# Designing a minibinder against an archaeal nucleotidyltransferase domain

The surface this binder covers is mostly the side of a helix, where phenylalanine and leucine side chains lie among polar and charged ones, along with a neighbouring strand and loop. It belongs to a polymerase beta nucleotidyltransferase domain-containing protein from a Thermoprotei archaeon. None of these binders has been made or assayed; all structures and outcomes are computed.

Target sequence: MFREIGKAHYIPPEEKKKIVEKIRRVLSTEENIVFATIFGGFLENRAVHDIDIAVYLAKITDFLEDQLWAQKLSQKLSKTIKLPVDIIILNYAPLWLTYRALKNKIILVDKNPILRTQLYLTAIDNKTIATIHSTPHKKNPKHQSNSTHTA

Starting binder, 71 residues: MLSKEEIEEIVEKYEDPEDFLEWFEKNLDKLSKEDLIEFARIYSEMNKDLHPGSPHMKAFKEVLKGIVKIQ

The two are predicted to dock like this:
């Protein structure tokens, strides 16, 4: 029973499995999703505030339109599973977030495992370069270099 | 219904995302769907290069939620 948005909820493992299957069923109808994962706190044995879902789209159209699509999908999922859902579109995400979404995950949709693996390897290479630089982006509130180009 | 210029003035006035969200919560009932779409358009251009977890992206997501709620 989930009473308030934003409150942390402990979810037993068997209920987590049911939630995952419900999410998979909803996402299976989305033709534009190439792969999708759950990442973040849902994977840990602790209370969670929401469910973080990463999606990678076969075709992107417009940043606003794609974000509206994601918001509509998150609302549909939230109603289905009775938990807040946050959808992150990896096509627009910085590589450090892509790394987090693909390193420890539950796979929801995986129509192109080669692409998913290639993207993860790209994100690893980015992390390795940042580590060698001696001041990794552990404190990276500044935003900037991901503005308009990059991978 | 607000003009495009009025919407731009509101975004400029409430440059701090927390100030915008406070204004937005108080005024959502007065905004048309078209107003919300224009807010979202302005925020998408300001925020497309920002991290998904930034305060500005959080404000953008609240506008998106408003659009979906009305529909």
């Amino acid at each position: 029973m989930f009473r308030e948005i934003g409150k942390a909820h402990y979810i037993p493992p068997e209920e987590k499995k049911k939630i995952v299957e419900k999410i998979r069923r909803v996402l299976s109808t989305e033709e534009n999703i190439v792969f999708a994962t759950i990442f973040g706190g849902f994977l840990e044995n602790r209370a969670v505030h929401d469910i973080d879902i990463a999606v990678y789209l076969a075709k992107i159209t417009d940043f606003l339109e794609d974000q509206l699509w994601a918001q509509k999908l998150s609302q549909k999922l939230s109603k289905t599973i009775k938990l807040p859902v946050d959808i992150i579109i990896l096509n627009y995400a910085p590589l450090w977030l892509t790394y987090r979404a693909l390193k420890n995950k539950i796979i929801l949709v995986d129509k192109n495992p080669i692409l998913r693996t290639q993207l993860y390897l790209t994100a690893i290479d980015n992390k390795t370069i940042a580590t060698i630089h001696s001041t990794p982006h552990k404190k990276n509130p500044k935003h900037q270099s991901n503005s308009t180009h990059t991978a | 219904m607000l003009s495009k210029e009025e919407i731009e003035e509101i975004v400029e006035k409430y440059e701090d995302p927390e100030d915008f969200l406070e204004w937005f919560e108080k005024n959502l009932d007065k905004l048309s769907k078209e107003d919300l779409i224009e807010f979202a358009r302005i925020y998408s251009e300001m925020n497309k290069d920002l991290h998904p977890g930034s305060p500005h992206m959080k404000a953008f997501k609240e506008v998106l939620k408003g659009i979906v709620k009305i529909q």

The binder meets the target through helix 3, helix 4 and the loop between them. Every change is to the binder, and each trial is compared with the working design, the best one so far.

## Trial 1: Val68 to Glu

Val68 to Glu gives a predicted loss. The valine, on helix 4, rests against the target's Gln71, Lys72 and Gln75, and with glutamate the model finds no reliable docking. A negative charge might seem to suit the lysine, but the site probably prefers a compact, nonpolar side chain.

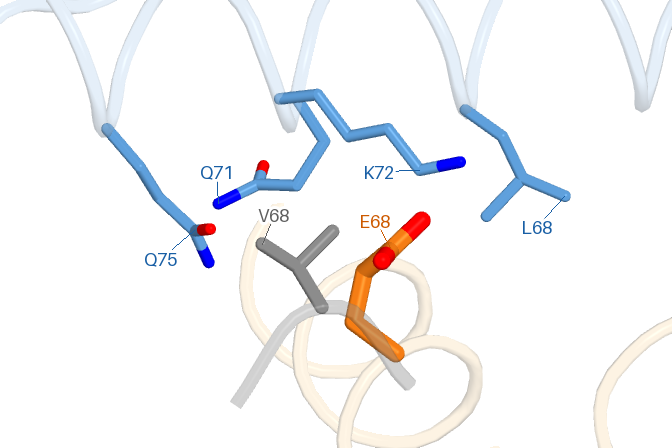
Val68 to Glu beside target Leu68, Gln71, Lys72 and Gln75, with the old side chain gray, the new one orange and the target's residues blue. Only one of the repeated predictions is pictured each time, with dashes for its possible hydrogen bonds; the text counts only contacts that most of the models share.

## Trial 2: His51 to Lys

With His51 changed to Lys, predicted affinity is higher, and the change is kept. The loop histidine lies against target Trp96, whereas the lysine makes no lasting contact in this model. The contacts leave the gain unexplained.

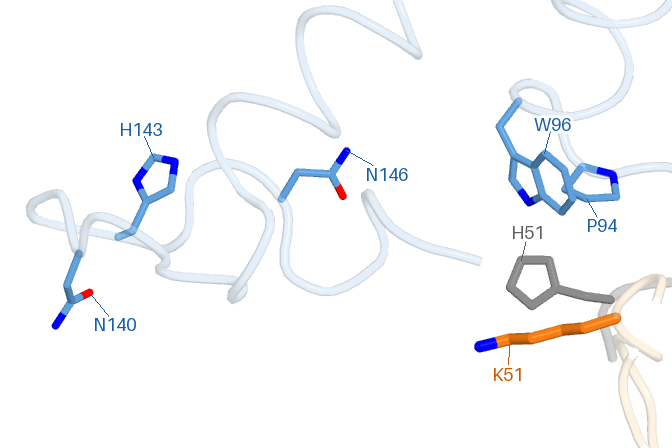
His51 to Lys, with target Pro94, Trp96, Asn140, His143 and Asn146.

## Trial 3: Arg41 to Thr and Leu64 to Val

Together, Arg41 to Thr and Leu64 to Val make a much poorer predicted binder, with no dependable placement. Arg41, on helix 3, only grazes the target's Leu64. The binder's own Leu64, on helix 4, fits against target Gln67, Leu68 and Gln71. Valine may be too short to fill that space, although either change could be responsible.

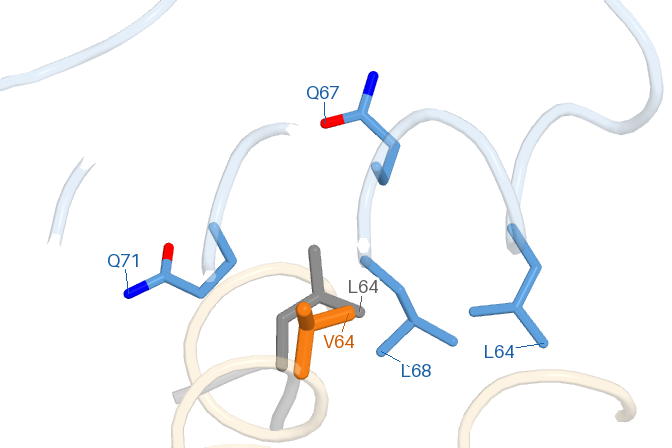
Binder Leu64 to Val, with target Leu64, Gln67, Leu68 and Gln71.

## Trial 4: Leu21 to Ala and His56 to Lys

Changing Leu21 to Ala and His56 to Lys is computed to be favorable, and both enter the working design. Neither position, on helices 2 and 4 respectively, holds a target contact before or after. Elsewhere, binder Pro52 moves from target Pro94 to Ile88, and binder Lys61 gains a hydrogen bond to the backbone of target Ile87. The benefit may be indirect, and it cannot be assigned to one change.

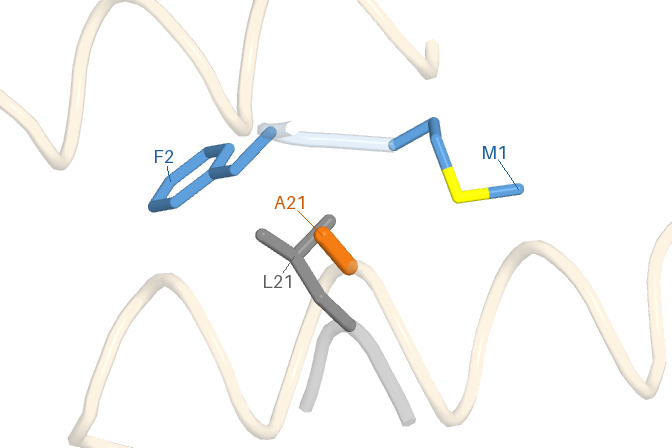
Leu21 to Ala, with target Met1 and Phe2.

## Trial 5: Pro17 to Arg, Arg41 to Gln and Glu62 to Asp

The variant with Pro17 to Arg, Arg41 to Gln and Glu62 to Asp is far less likely to bind, by the model. Positions 17 and 62 stay off the target, and Gln41 brushes target Leu64 as the arginine does. Yet the binder docks differently, which these local contacts do not explain.

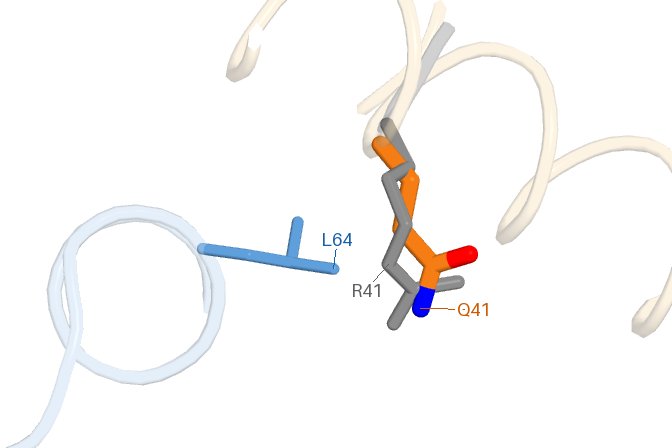
Arg41 to Gln near target Leu64, with the old binder laid onto the new pose.

## Trial 6: Pro55 to Ala

Pro55 to Ala brings a large predicted loss. The loop proline's faint touch on target Phe2 disappears, and binder Pro52 leaves target Ile88. Proline restricts the backbone, so its value here may lie in holding the loop in shape.

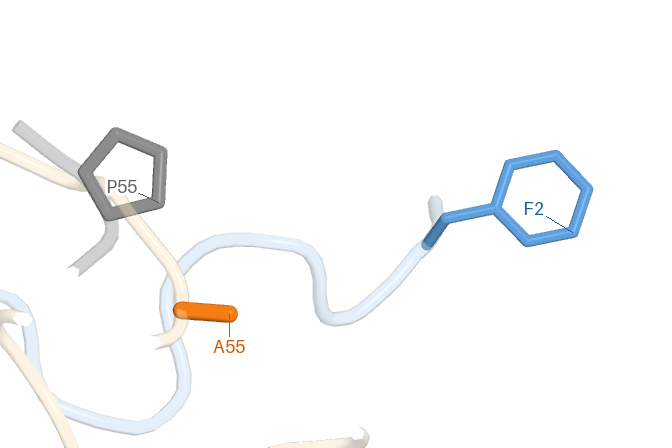
Pro55 to Ala, with target Phe2.

## Trial 7: Val68 to Tyr

Predicted affinity is far lower with Val68 changed to Tyr. The valine's fit against target Gln71, Lys72 and Gln75 gives way to an uncertain docking. Like glutamate, tyrosine is longer and more polar than valine, and there may be little room for its ring.

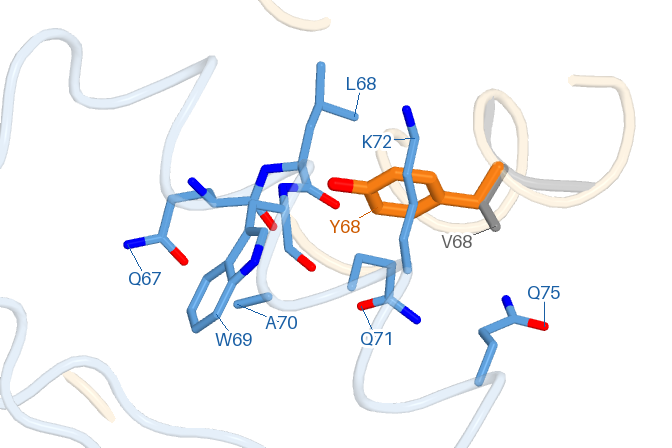
Val68 to Tyr laid onto the earlier design's pose, with target Gln67 through Lys72 and Gln75.

## Trial 8: Glu18 to Trp and Ala21 to Val

Glu18 to Trp with Ala21 to Val is computed to be unfavorable. Both sit on helix 2 and make no regular target contact in either form. The added nonpolar bulk finds no partner on the target, but the contacts do not show why it costs anything.

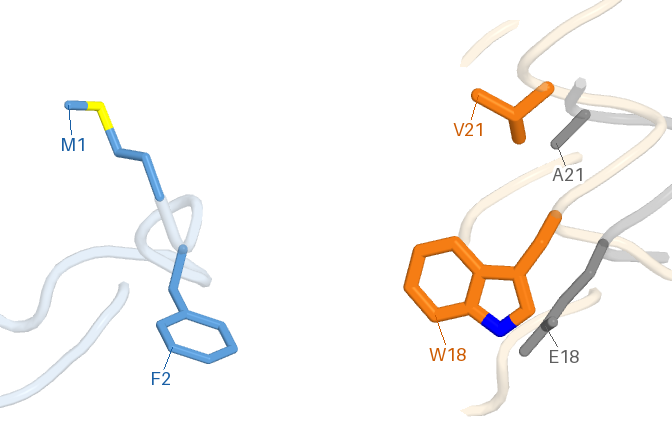
Glu18 to Trp and Ala21 to Val, with target Met1 and Phe2.

## Trial 9: Ser44 to Ile

Ser44 to Ile yields a large predicted gain and joins the working design. From helix 3, the small, polar serine reaches only target Phe63, while isoleucine lies against both Phe63 and the target's Leu64. Its branched hydrocarbon probably shields more of this greasy patch from water.

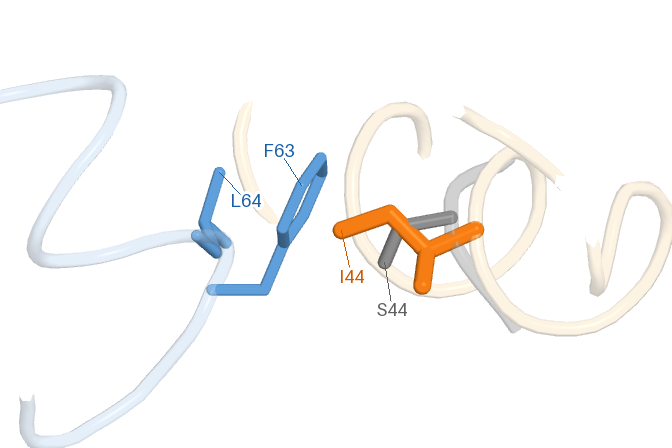
Ser44 to Ile, with target Phe63 and Leu64.

## Trial 10: Met57 to Phe

Met57 to Phe makes a much poorer predicted binder. The methionine, on helix 4, nestles against target Phe63 and Gln67; with phenylalanine, the model cannot settle on a placement. Both are hydrophobic, so shape is the likely difference: a flexible chain can bend into a space that a rigid ring cannot.

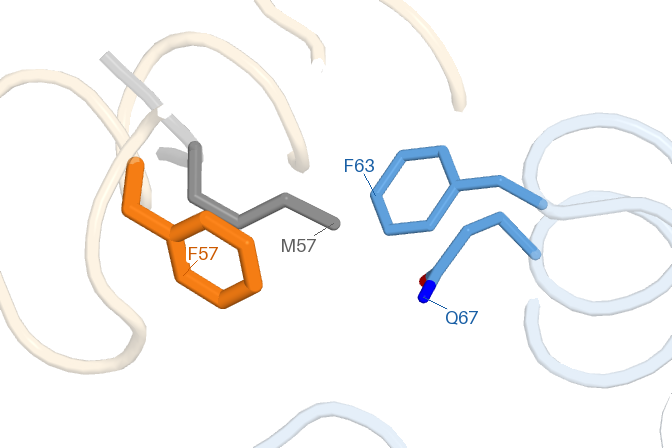
Met57 to Phe laid onto the earlier design's pose, with target Phe63 and Gln67.

## Trial 11: Lys58 to Asn

Changing Lys58 to Asn lowers predicted affinity sharply. Neither side chain at this helix 4 position engages the target. Binder Lys61 loses its hydrogen bond to the backbone of target Ile87, though that alone does not establish the cause.

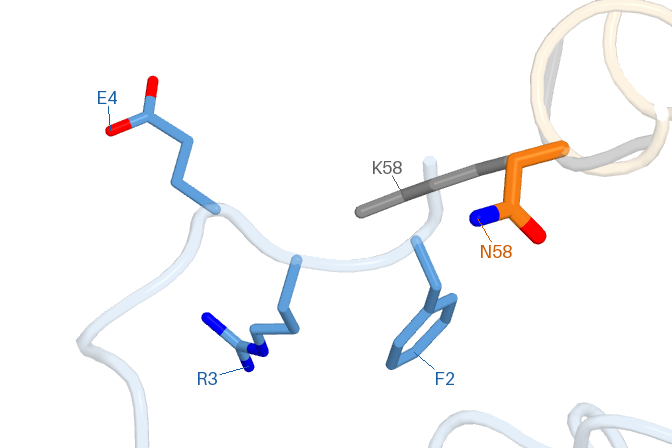
Lys58 to Asn, with target Phe2, Arg3 and Glu4.

## Trial 12: Leu64 to Asn

With its Leu64 changed to Asn, the binder is far less likely to bind, by the model. The leucine lies among target Gln67, Leu68 and Gln71, and the variant has no trustworthy docking. Asparagine has a similar outline but is polar, which suggests that the target's Leu68 needs a nonpolar partner.

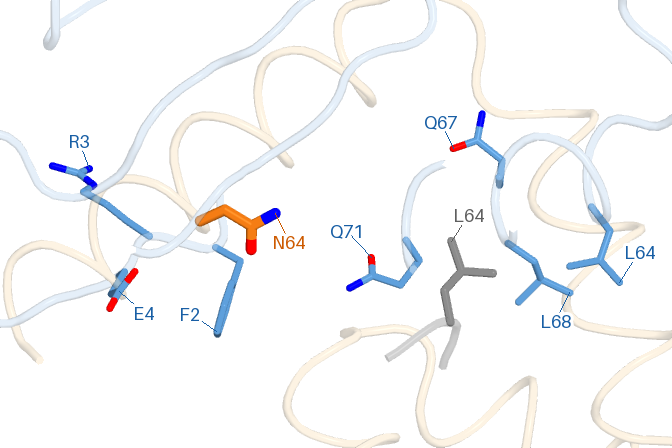
Binder Leu64 to Asn laid onto the earlier design's pose, with target Phe2, Arg3, Glu4, Leu64, Gln67, Leu68 and Gln71.

## Trial 13: Lys33 to Leu, Lys58 to Asp and Val63 to Ile

Lys33 to Leu, Lys58 to Asp and Val63 to Ile together give a better predicted binder, and all are carried forward. None of these positions, on helices 3 and 4, holds a target contact before or after, so the source of the gain is unclear. The hydrogen bond from binder Lys61 to target Ile87 is lost here too, so it appears dispensable and is a weak explanation for trial 11.

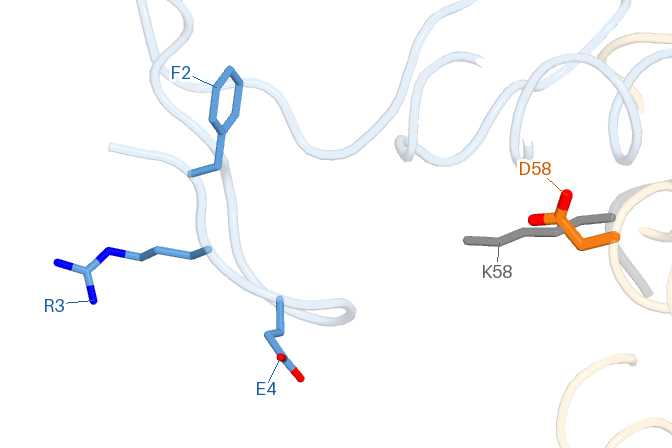
Lys58 to Asp, with target Phe2, Arg3 and Glu4.

## Trial 14: Arg41 to Tyr, Pro52 to Lys and Lys65 to Leu

The combination of Arg41 to Tyr, Pro52 to Lys and Lys65 to Leu is computed to be strongly unfavorable. In the working design, Arg41 now forms a salt bridge with target Asp62 and leans on target Leu64. Pro52 sits against target Ile88, Tyr92 and Ala93, and Lys65 against target Gln71. The variant has no credible placement. Losing the charge pair or the proline's snug fit could each matter, but the effects cannot be separated.

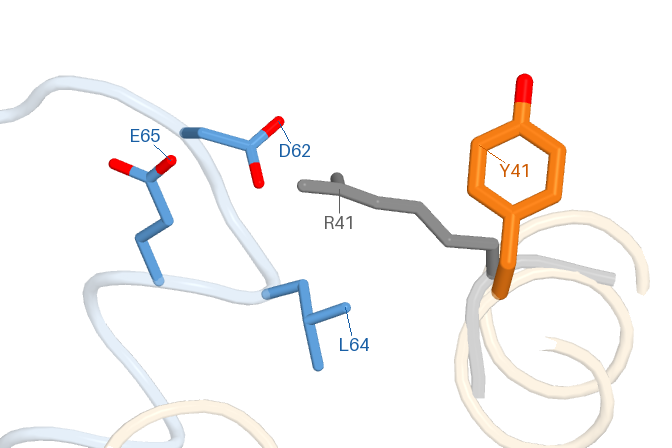
Arg41 to Tyr laid onto the earlier design's pose, with target Asp62, Leu64 and Glu65.

## Trial 15: Lys51 to Glu

Lys51 to Glu results in a predicted loss. The lysine by now rests on target Pro94; glutamate keeps that contact and adds a hydrogen bond to target Trp96. However, binder Pro52 trades target Tyr92 and Ala93 for Leu97, and binder Met57 leaves target Phe63. The new bond seems not to repay the disturbed packing around it.

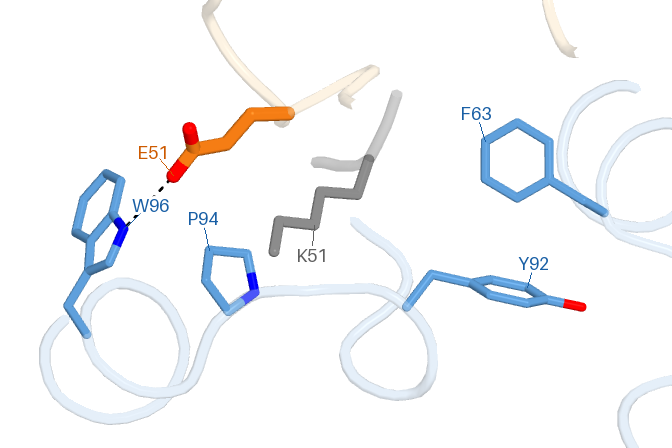
Lys51 to Glu, with target Phe63, Tyr92, Pro94 and Trp96.

## Trial 16: Phe60 to Val

Predicted affinity is lower when Phe60 becomes Val. The ring, on helix 4, spans target Phe63, Leu64 and Gln67, and valine falls short of them all. Binder Arg41 also loses its salt bridge to target Asp62, and binder Leu50 leaves target Phe63. The large ring probably supports its neighbours' contacts as well as its own.

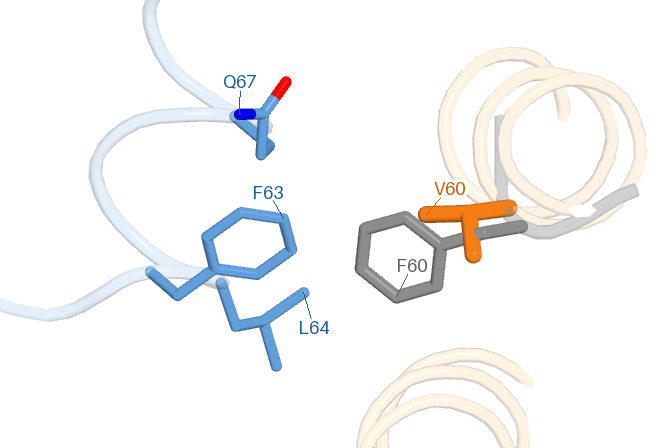
Phe60 to Val, with target Phe63, Leu64 and Gln67.

## Trial 17: Leu50 to Pro

Leu50 to Pro causes a steep predicted loss. The loop leucine covers target Phe63, and proline does not. The binder shifts, pulling its Met57 off target Phe63 and Gln67 and its Lys65 off target Gln71. Proline may both remove useful packing and bend the loop unsuitably.

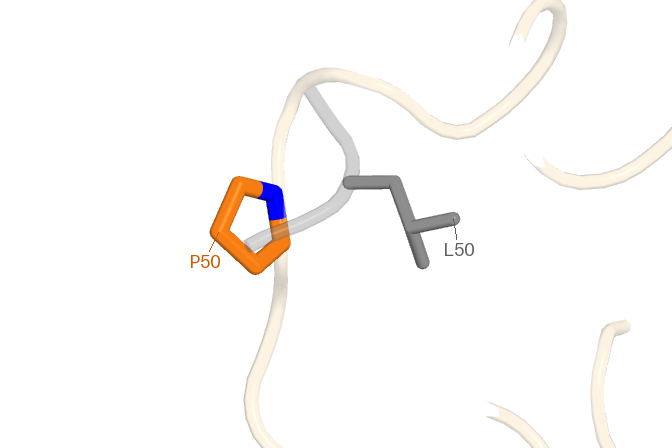
Leu50 to Pro, with the old binder laid onto the new pose and no target residue close enough to be drawn.

## Trial 18: Asp35 to Glu, Ile44 to Ala and Ile70 to Leu

Asp35 to Glu, Ile44 to Ala and Ile70 to Leu produce a far poorer predicted binder. Positions 35 and 70 remain off the target. Ala44 keeps target Phe63 but no longer reaches target Leu64, and binder Pro52 slips off target Tyr92. Given trial 9, the smaller side chain at 44 is the likeliest cause, although it is not isolated here.

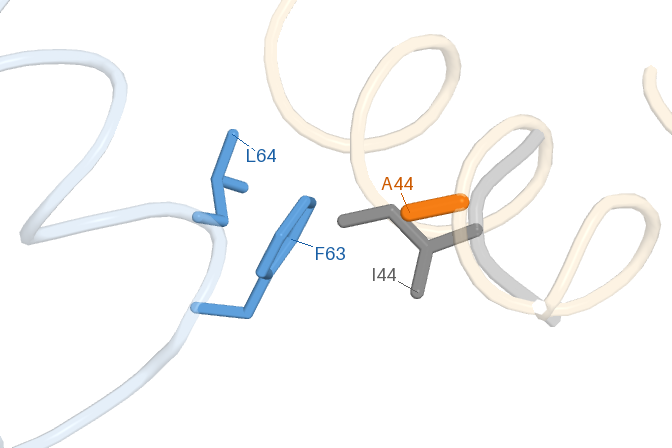
Ile44 to Ala, with target Phe63 and Leu64.

## Trial 19: Leu50 to Met and Val68 to Trp

With Leu50 to Met and Val68 to Trp, the design is much less likely to bind, by the model. Leu50 normally meets target Phe63, and Val68 meets target Gln71, Lys72 and Gln75, but the variant cannot be placed reliably. Crowding by tryptophan would agree with the other results at 68, though the methionine may contribute.

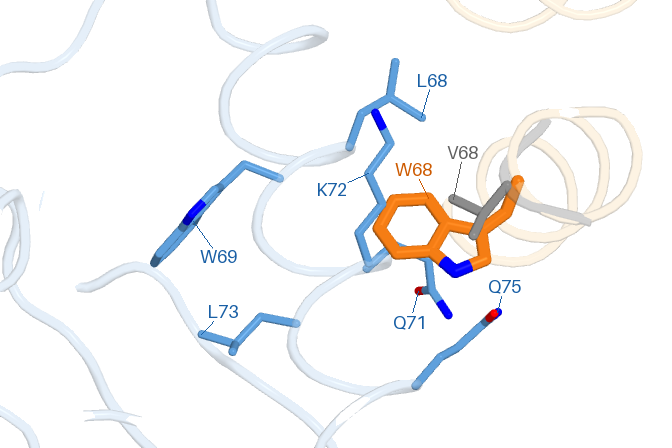
Val68 to Trp laid onto the earlier design's pose, with target Leu68, Trp69, Gln71, Lys72, Leu73 and Gln75.

## What this target wants from a binder

The best design is the one from trial 13, a far better predicted binder than the start, with a confidently modelled interface. It carries Leu21 to Ala, Lys33 to Leu, Ser44 to Ile, His51 to Lys, His56 to Lys, Lys58 to Asp and Val63 to Ile.

Final binder: MLSKEEIEEIVEKYEDPEDFAEWFEKNLDKLSLEDLIEFARIYIEMNKDLKPGSPKMDAFKEILKGIVKIQ

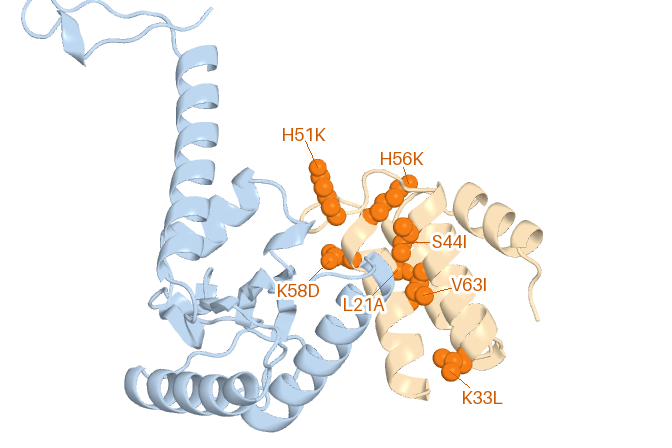
The whole final complex, with the target pale blue, the binder pale orange and the side chains that differ from the start as orange spheres.

The predictions favor close nonpolar cover of the target's Phe63, Leu64 and Leu68. On the binder, that means a branched hydrophobic residue at 44, leucine at 50, flexible methionine at 57, a large ring at 60 and leucine at 64, with compact valine at 68 against target Gln71, Lys72 and Gln75.

Around this core, binder Arg41 and Lys61 pair with target Asp62 and Asp86, and binder Pro52 rests on target Ile88, Tyr92 and Ala93, although no trial tests any of them alone. In the binder's loop, the model prefers lysine at 51 and proline at 55.

The predictions argue against small side chains at binder positions 44 and 60, a polar one at 64, a ring at 57, proline at 50, and long or bulky residues at 68. They also favor judging the interface as a whole, since an added hydrogen bond can accompany a predicted loss, and positions that make no target contact can change the outcome.